A tyrosine on a β-strand marked the binding site of the target, a DUF3558 domain-containing protein from Streptomyces mobaraensis. The starting design, a 68-residue minibinder, laid its second helix across this tyrosine and the surrounding strands and loops. All structures and outcomes here came from computer modelling and, however plausible, were not verified by experiment.

Target sequence: MRRTRWGARSRAGVLAAGLLLCAAGCGDGGTDSDAEAGPKGEAVPAASGRALDAEALRQALPDPHGLPPGWRTGVTPPRAKEVPRARRCAEGTAHGNDCSMFHAIADVQYRAPGDSGSVYWTLLAYPDRRTAETAFANRRKAPEGTREITTPRVGDESTAYSTPAARHATPSTDMVFRVGDAVAKLTYQDADKNKDSAQVLLTLARAQADRLRRADRTTS

Starting binder: MKEILEVIEEIEDVIDDAKKLLDFIAIKQRIVMDYAAGMLDEEEIKEILKRLKEYLKEVKEEKKKRES

The predicted pose of the binder on its target:
Amino acid sequence: MRRTRWGARSRAGVLAAGLLLCAAGCGDGGTDSDAEAGPKGEAVPAASGRALDAEALRQALPDPHGLPPGWRTGVTPPRAKEVPRARRCAEGTAHGNDCSMFHAIADVQYRAPGDSGSVYWTLLAYPDRRTAETAFANRRKAPEGTREITTPRVGDESTAYSTPAARHATPSTDMVFRVGDAVAKLTYQDADKNKDSAQVLLTLARAQADRLRRADRTTS
Amino acid sequence: MKEILEVIEEIEDVIDDAKKLLDFIAIKQRIVMDYAAGMLDEEEIKEILKRLKEYLKEVKEEKKKRES
Repeated sequence: MRRTRWGARSRAGVLAAGLLLCAAGCGDGGTDSDAEAGPKGEAVPAASGRALDAEALRQALPDPHGLPPGWRTGVTPPRAKEVPRARRCAEGTAHGNDCSMFHAIADVQYRAPGDSGSVYWTLLAYPDRRTAETAFANRRKAPEGTREITTPRVGDESTAYSTPAARHATPSTDMVFRVGDAVAKLTYQDADKNKDSAQVLLTLARAQADRLRRADRTTS
Repeated sequence: MKEILEVIEEIEDVIDDAKKLLDFIAIKQRIVMDYAAGMLDEEEIKEILKRLKEYLKEVKEEKKKRES
């Protein structure tokens, strides 16, 4: 009885929400993966520029002035951190599941007016474009128990999905998108159960993509 | 981390207020993200577990007051 209850709902919900980043543990193997051993004899400057760091991601997070009227700080204030390169994919990772690791993260929660919902921002910075593209591709598939939804594209590539209400969860909507070397996820948690959260997310995600684009231009 | 996930699940079982759930989902997301990224040492894990247990007590007490 207890195992069936745990397996049916709460385990899947918790792990799915929290394991977004486990596939990001792949390390250094990607530097030459899409090219032969070789340069074509051209001078190869390290002209890829600097990767986005935690400070750049922190500045790319929204502040209260960048939010619609009536939004306020939630319980997880803005934060950014450098991420040590300690994690690798588990042994036996399938070939089609590229492992990649972000090197910086920023996140924040804001509450919608009247506590009608909240949005959680997560910004991830990757070492290079190819790694970021792989990370987005690994997140393109909607998690089990969710429904993919169609939205206008945000950033360089995007996907969106909704999660229905459950015993322990309000309904939610997620938008995942890539801008350059960054992947972002915005999650709207709906407290009223009768709001159209997709339009709210689209507005916020477009603003977030613009901030990431500016950060990318500054660091490169 | 097994202990942390068990307390998280217990908190999710107790919360019946949507606004409280919004707050807790954000806290859970940050904890799980930090753990998966290897950003938590043993002292931080112990502190997180302590805070989660304290929060569980708060949620239980608030629920009891609202139901009385």

Each candidate was made from, and compared with, the template: the best design up to that point.

## Candidate 1

With threonine in place of the binder's Ala26, the design ranked far worse. The alanine, in helix 2, had nestled against the target's Thr76, Gln109 and Tyr120. The candidate could not be placed reliably, so its contacts were unknown, but a branched side chain may have been too bulky there.

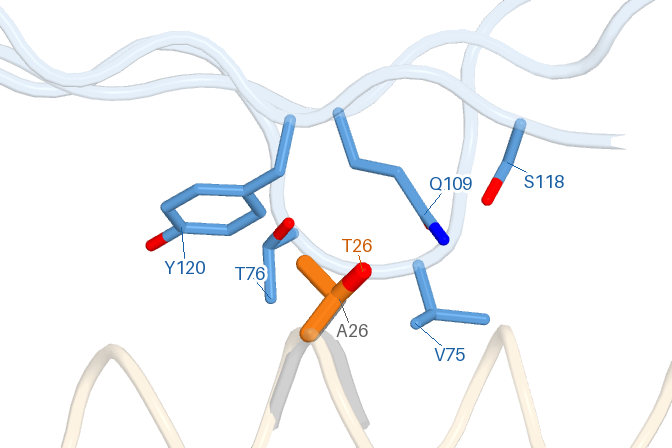
Threonine in place of Ala26, overlaid on the earlier pose near target Thr76, Gln109 and Tyr120, with the old side chain gray, the new one orange and the target blue. Each close-up shows one of several predicted models, with close polar atoms joined by dashes; the text follows the consensus of the predictions, so the two can differ.

## Candidate 2

Histidine in place of the binder's Arg30 scored far below the template. From helix 2, the arginine had formed a salt bridge with the target's Asp107 and hydrogen bonds to the backbone of Pro77 and Asp107. No dependable pose emerged, and the shorter, mostly neutral histidine probably could not maintain that network.

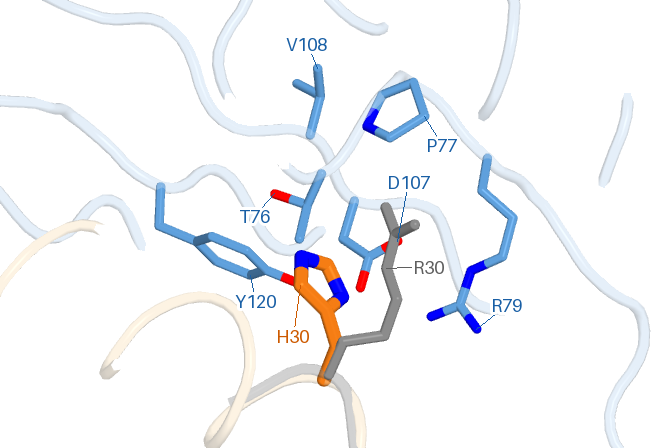
Histidine in place of Arg30, overlaid on the earlier pose near target Pro77, Arg79 and Asp107.

## Candidate 3

Proline in place of the binder's Ala26 was predicted to bind worse. The pose was again uncertain. Proline lacks the amide hydrogen a helix needs, and may have distorted the stretch facing the target's Gln109 and Tyr120.

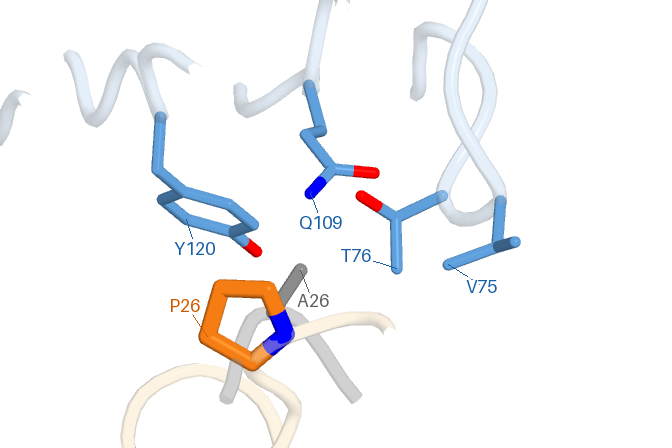
Proline in place of Ala26, overlaid on the earlier pose near target Thr76, Gln109 and Tyr120.

## Candidate 4

Leucine in place of the binder's Met39 ranked better, and this candidate became the template. In the loop after helix 2, methionine had touched the target's Lys81, Val83 and Ile105, whereas leucine kept only Lys81. The binder shifted, and its Gly38 backbone gained a hydrogen bond to the target's Arg87. The shorter side chain may have let the loop settle more comfortably.

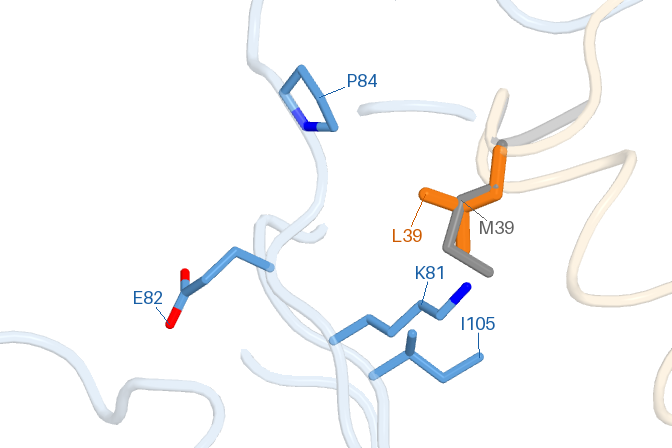
Leucine in place of Met39, with the old binder overlaid on the new pose, near target Lys81, Pro84 and Ile105.

## Candidate 5

Histidine in place of the binder's Lys19, together with aspartate in place of Gly38, ranked far worse. In a different pose, position 19 in helix 2 left the target's Asp115 for Thr170 and Asp190, and position 38 lost its bond to Arg87. Removing a positive charge near an aspartate or restricting a flexible loop could each have hurt.

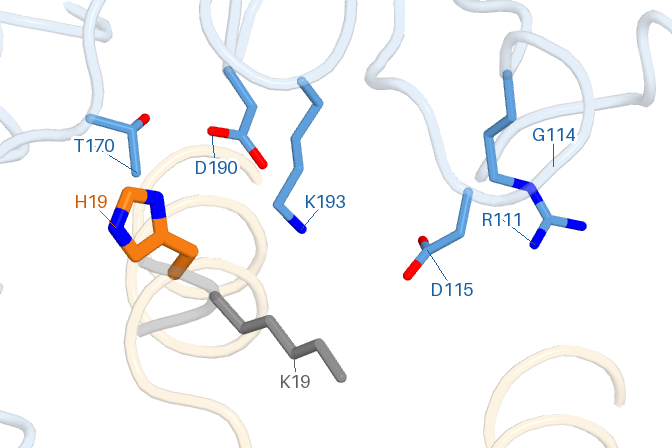
Histidine in place of Lys19, with target Asp115, Thr170 and Asp190.

## Candidate 6

This candidate carried tyrosine in place of the binder's Lys19 and aspartate in place of Leu39, and it scored far below the template. The binder docked differently, with the tyrosine against the target's Arg88, His95 and nearby residues, and the aspartate by Arg9 instead of Lys81. The tyrosine's broad new contact evidently did not compensate, though neither edit could be blamed alone.

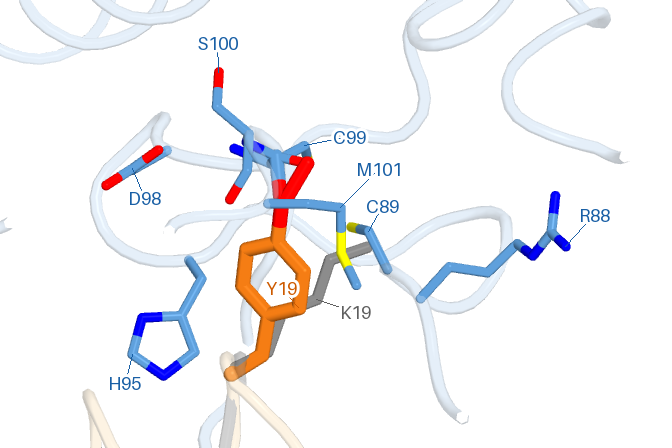
Tyrosine in place of Lys19, with the old binder overlaid on the new pose, near target Arg88, His95 and Cys99.

## Candidate 7

Predicted binding was worse with isoleucine in place of the binder's Ala26 and leucine in place of Met33. Leucine preserved the helix 2 contact with the target's Ile105, while isoleucine kept Gln109 and Tyr120 but lost Thr76. The binder shifted toward the target's His168 loop, and its Leu22 lost Gln109, Arg111 and Ala191. Crowding at position 26 would fit the earlier results, but this pair did not isolate it.

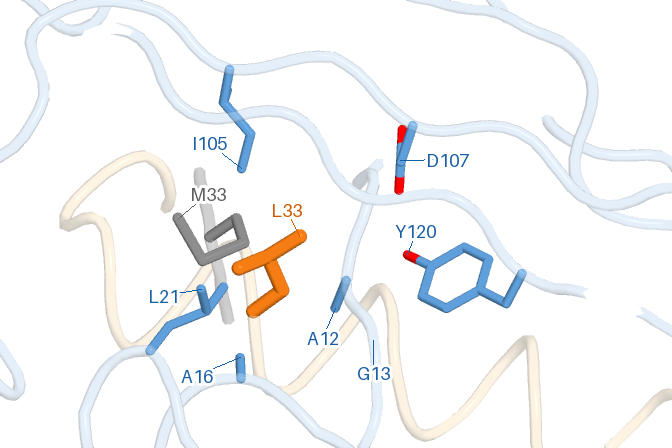
Leucine in place of Met33, with target Ile105, Asp107 and Tyr120.

## Candidate 8

The design ranked worse with asparagine in place of the binder's Ile25. The isoleucine, in helix 2, had rested on the target's Gln189; asparagine instead hydrogen-bonded to the backbone of His168 in another pose. Nonpolar packing seemed to be worth more here than the new bond.

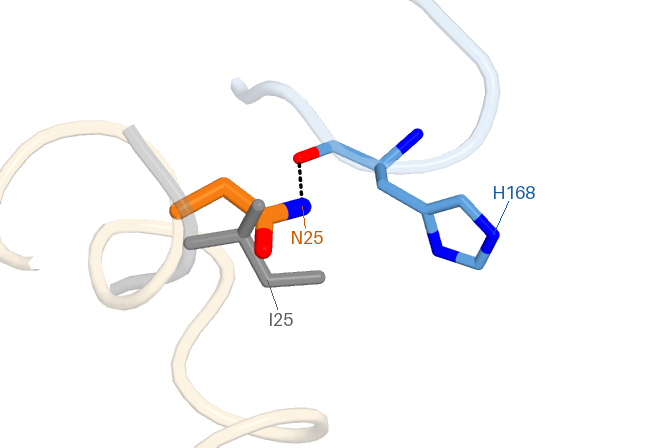
Asparagine in place of Ile25, with the old binder overlaid on the new pose, near target His168.

## Candidate 9

Tryptophan in place of the binder's Tyr35 was predicted to bind far worse. The tyrosine, late in helix 2, had leaned on the target's Ala90. The larger ring found no lasting partner and the pose changed, although losing so modest a contact hardly explained the size of the drop.

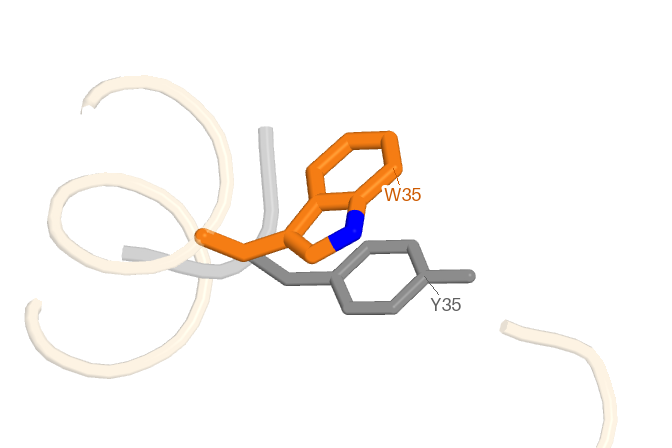
Tryptophan in place of Tyr35, with the old binder overlaid on the new pose and no target residue near enough to draw.

## Candidate 10

Combining histidine in place of the binder's Lys19 with proline in place of Arg30 gave a design that ranked far worse. In an altered pose, histidine only grazed the target's Thr170, and proline touched Tyr120 without any of arginine's polar bonds. Losing that network and straining the helix were plausible causes, but the histidine may have contributed.

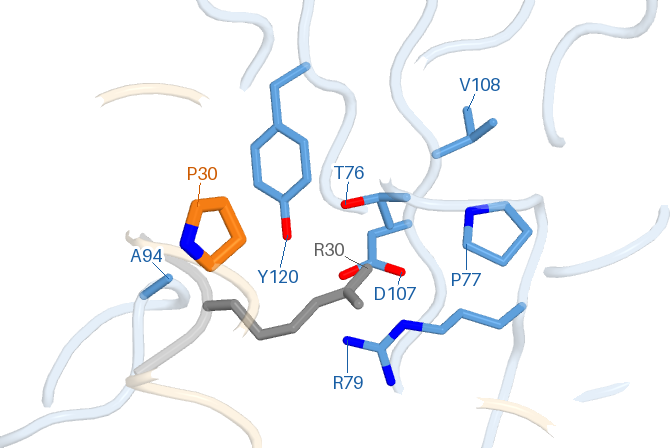
Proline in place of Arg30, with target Pro77, Asp107 and Tyr120.

## Candidate 11

Histidine in place of both Leu5 and Ile25 of the binder scored below the template. Position 5, in helix 1, had no steady target contact before or after. Position 25 lost the target's Gln189, and as the binder shifted, its Leu22 came away from Gln109, Arg111 and Ala191. This echoed the asparagine result at 25, though an effect of His5 on the fold remained possible.

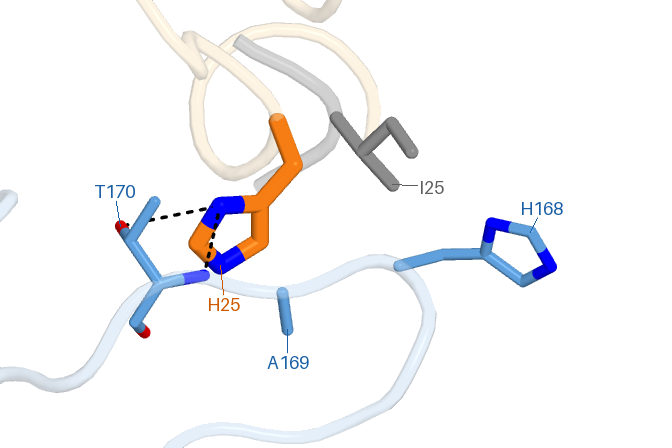
Histidine in place of Ile25, with the old binder overlaid on the new pose, near target His168, Ala169 and Thr170.

## Candidate 12

Glutamate in place of the binder's Arg51 ranked about the same, and the template was kept. In helix 3, arginine had merely brushed the target's Arg9 to Ala12. After a shift, glutamate lay against Trp6 and formed a salt bridge with Arg9. The charges matched better, but a peripheral salt bridge may add little.

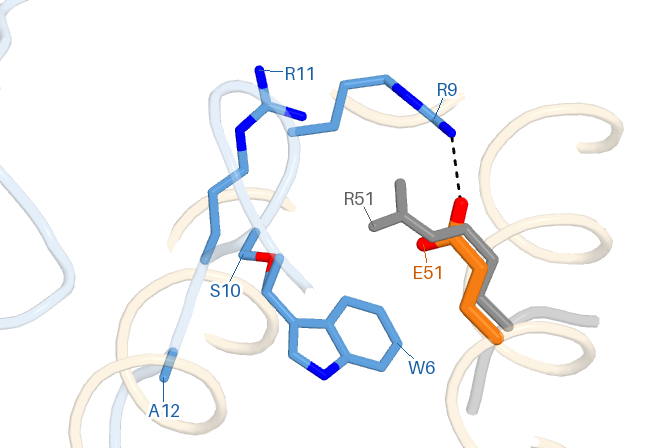
Glutamate in place of Arg51, with target Trp6, Arg9 and Arg11.

## Candidate 13

With valine in place of the binder's Leu22 and asparagine in place of Asp34, both in helix 2, predicted binding was worse. Leucine had lain among the target's Arg111, Gly117, Gln189 and Ala191, its backbone bonded to Gln109, and aspartate had paired with Arg79. In the new pose valine met Phe102 and asparagine skimmed His168. Either the shorter side chain or the lost charge could have dislodged the helix.

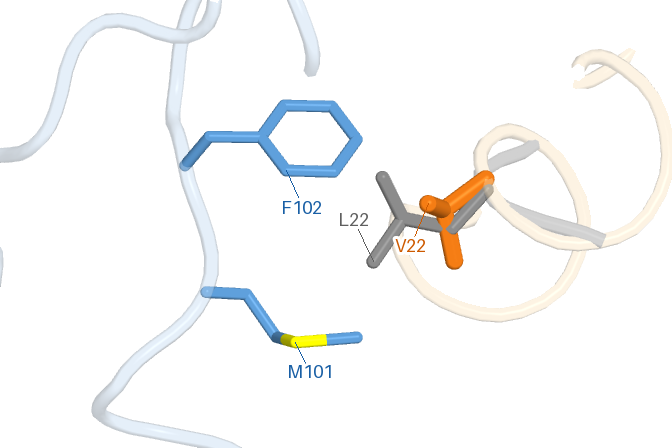
Valine in place of Leu22, with the old binder overlaid on the new pose, near target Met101 and Phe102.

## Candidate 14

Isoleucine in place of the binder's Leu21, along with arginine in place of Gln29, scored above the template and replaced it. Both sat in helix 2, where position 21 stayed only faintly in touch with the target's Thr170. Arginine kept glutamine's packing on Tyr120 and added a hydrogen bond to Thr187, while a shift broke the bond from the binder's Gly38 to Arg87. Arginine's longer reach was a plausible reason, but neither edit was tested alone.

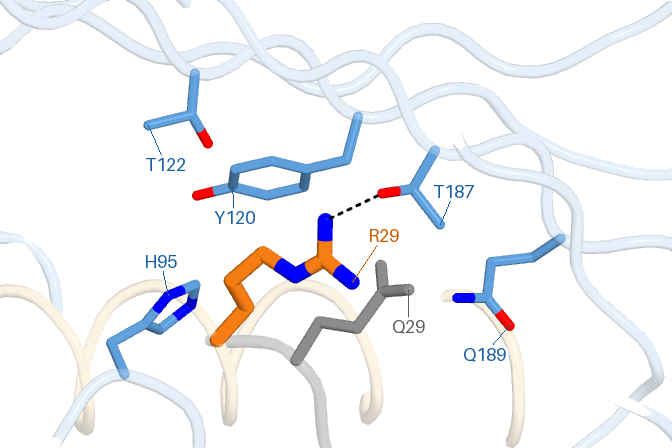
Arginine in place of Gln29, with target Tyr120, Thr187 and Gln189.

## Candidate 15

A candidate with glutamine in place of the binder's Asp13 and isoleucine in place of Ala37 ranked far worse. The pose changed: position 13, in helix 1, lost its hydrogen bond to the target's His168, and position 37, in helix 2, traded Phe102 for a glancing touch on Arg87. The lost bond, the added bulk or both may have been responsible.

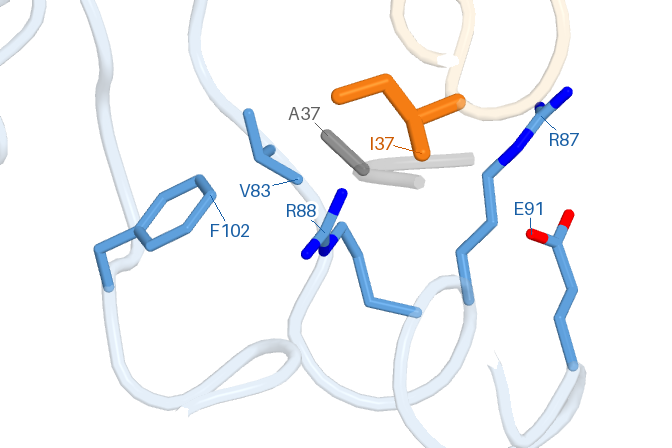
Isoleucine in place of Ala37, with target Val83, Arg87 and Phe102.

## Candidate 16

Asparagine in place of the binder's Asp34 scored about level with the template and was not carried forward. With a shift in pose, the salt bridge to the target's Arg79 gave way to hydrogen bonds with Arg79 and the backbone of Ala23. The charge thus appeared dispensable, which pointed to valine as the likelier problem in candidate 13, although the templates differed.

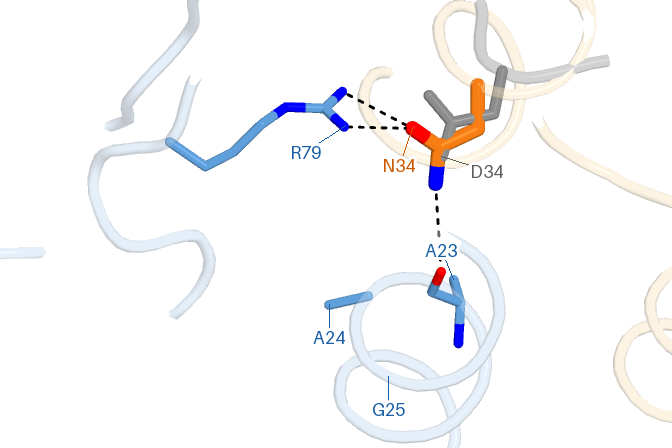
Asparagine in place of Asp34, with target Ala23 and Arg79.

## The final design and what the target favored

Candidate 14 was the overall best, with leucine in place of Met39, isoleucine in place of Leu21 and arginine in place of Gln29. It ranked far better than the starting design, and its interface was predicted with confidence.

Final binder: MKEILEVIEEIEDVIDDAKKILDFIAIKRRIVMDYAAGLLDEEEIKEILKRLKEYLKEVKEEKKKRES

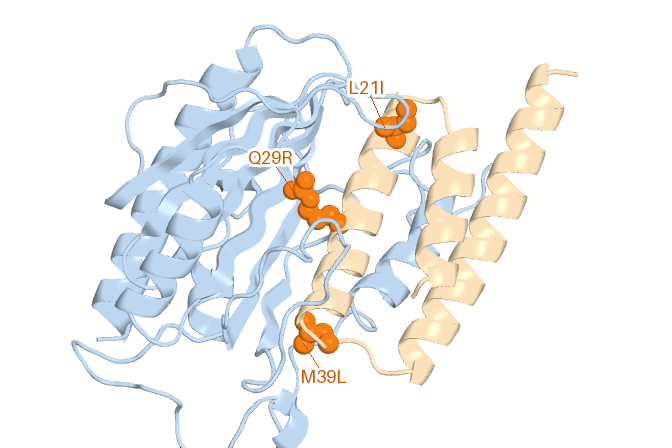
The whole final complex, with the target pale blue, the binder pale orange and the side chains changed from the start as orange spheres.

The predictions favored an interface carried by the binder's helix 2. At its center they preferred a small alanine at 26, against the target's Tyr120 and Gln109, and arginine at 30 to reach Asp107 and the nearby backbone. Nonpolar side chains suited the target's Gln189 region: isoleucine at 25 and, less certainly, leucine at 22. Arginine at 29, paired with isoleucine at 21, and leucine at 39 accompanied the gains. Position 34 accepted aspartate or asparagine opposite the target's Arg79, and position 51 tolerated either charge.

The predictions argued against larger residues at 26, proline in helix 2, polar replacements at 25 and tryptophan at 35. They also supported keeping the binder's Asp13, Lys19, Ala37 and Gly38, though these were changed only in paired edits. Every candidate that moved to a different pose ranked worse, whatever new contacts it made.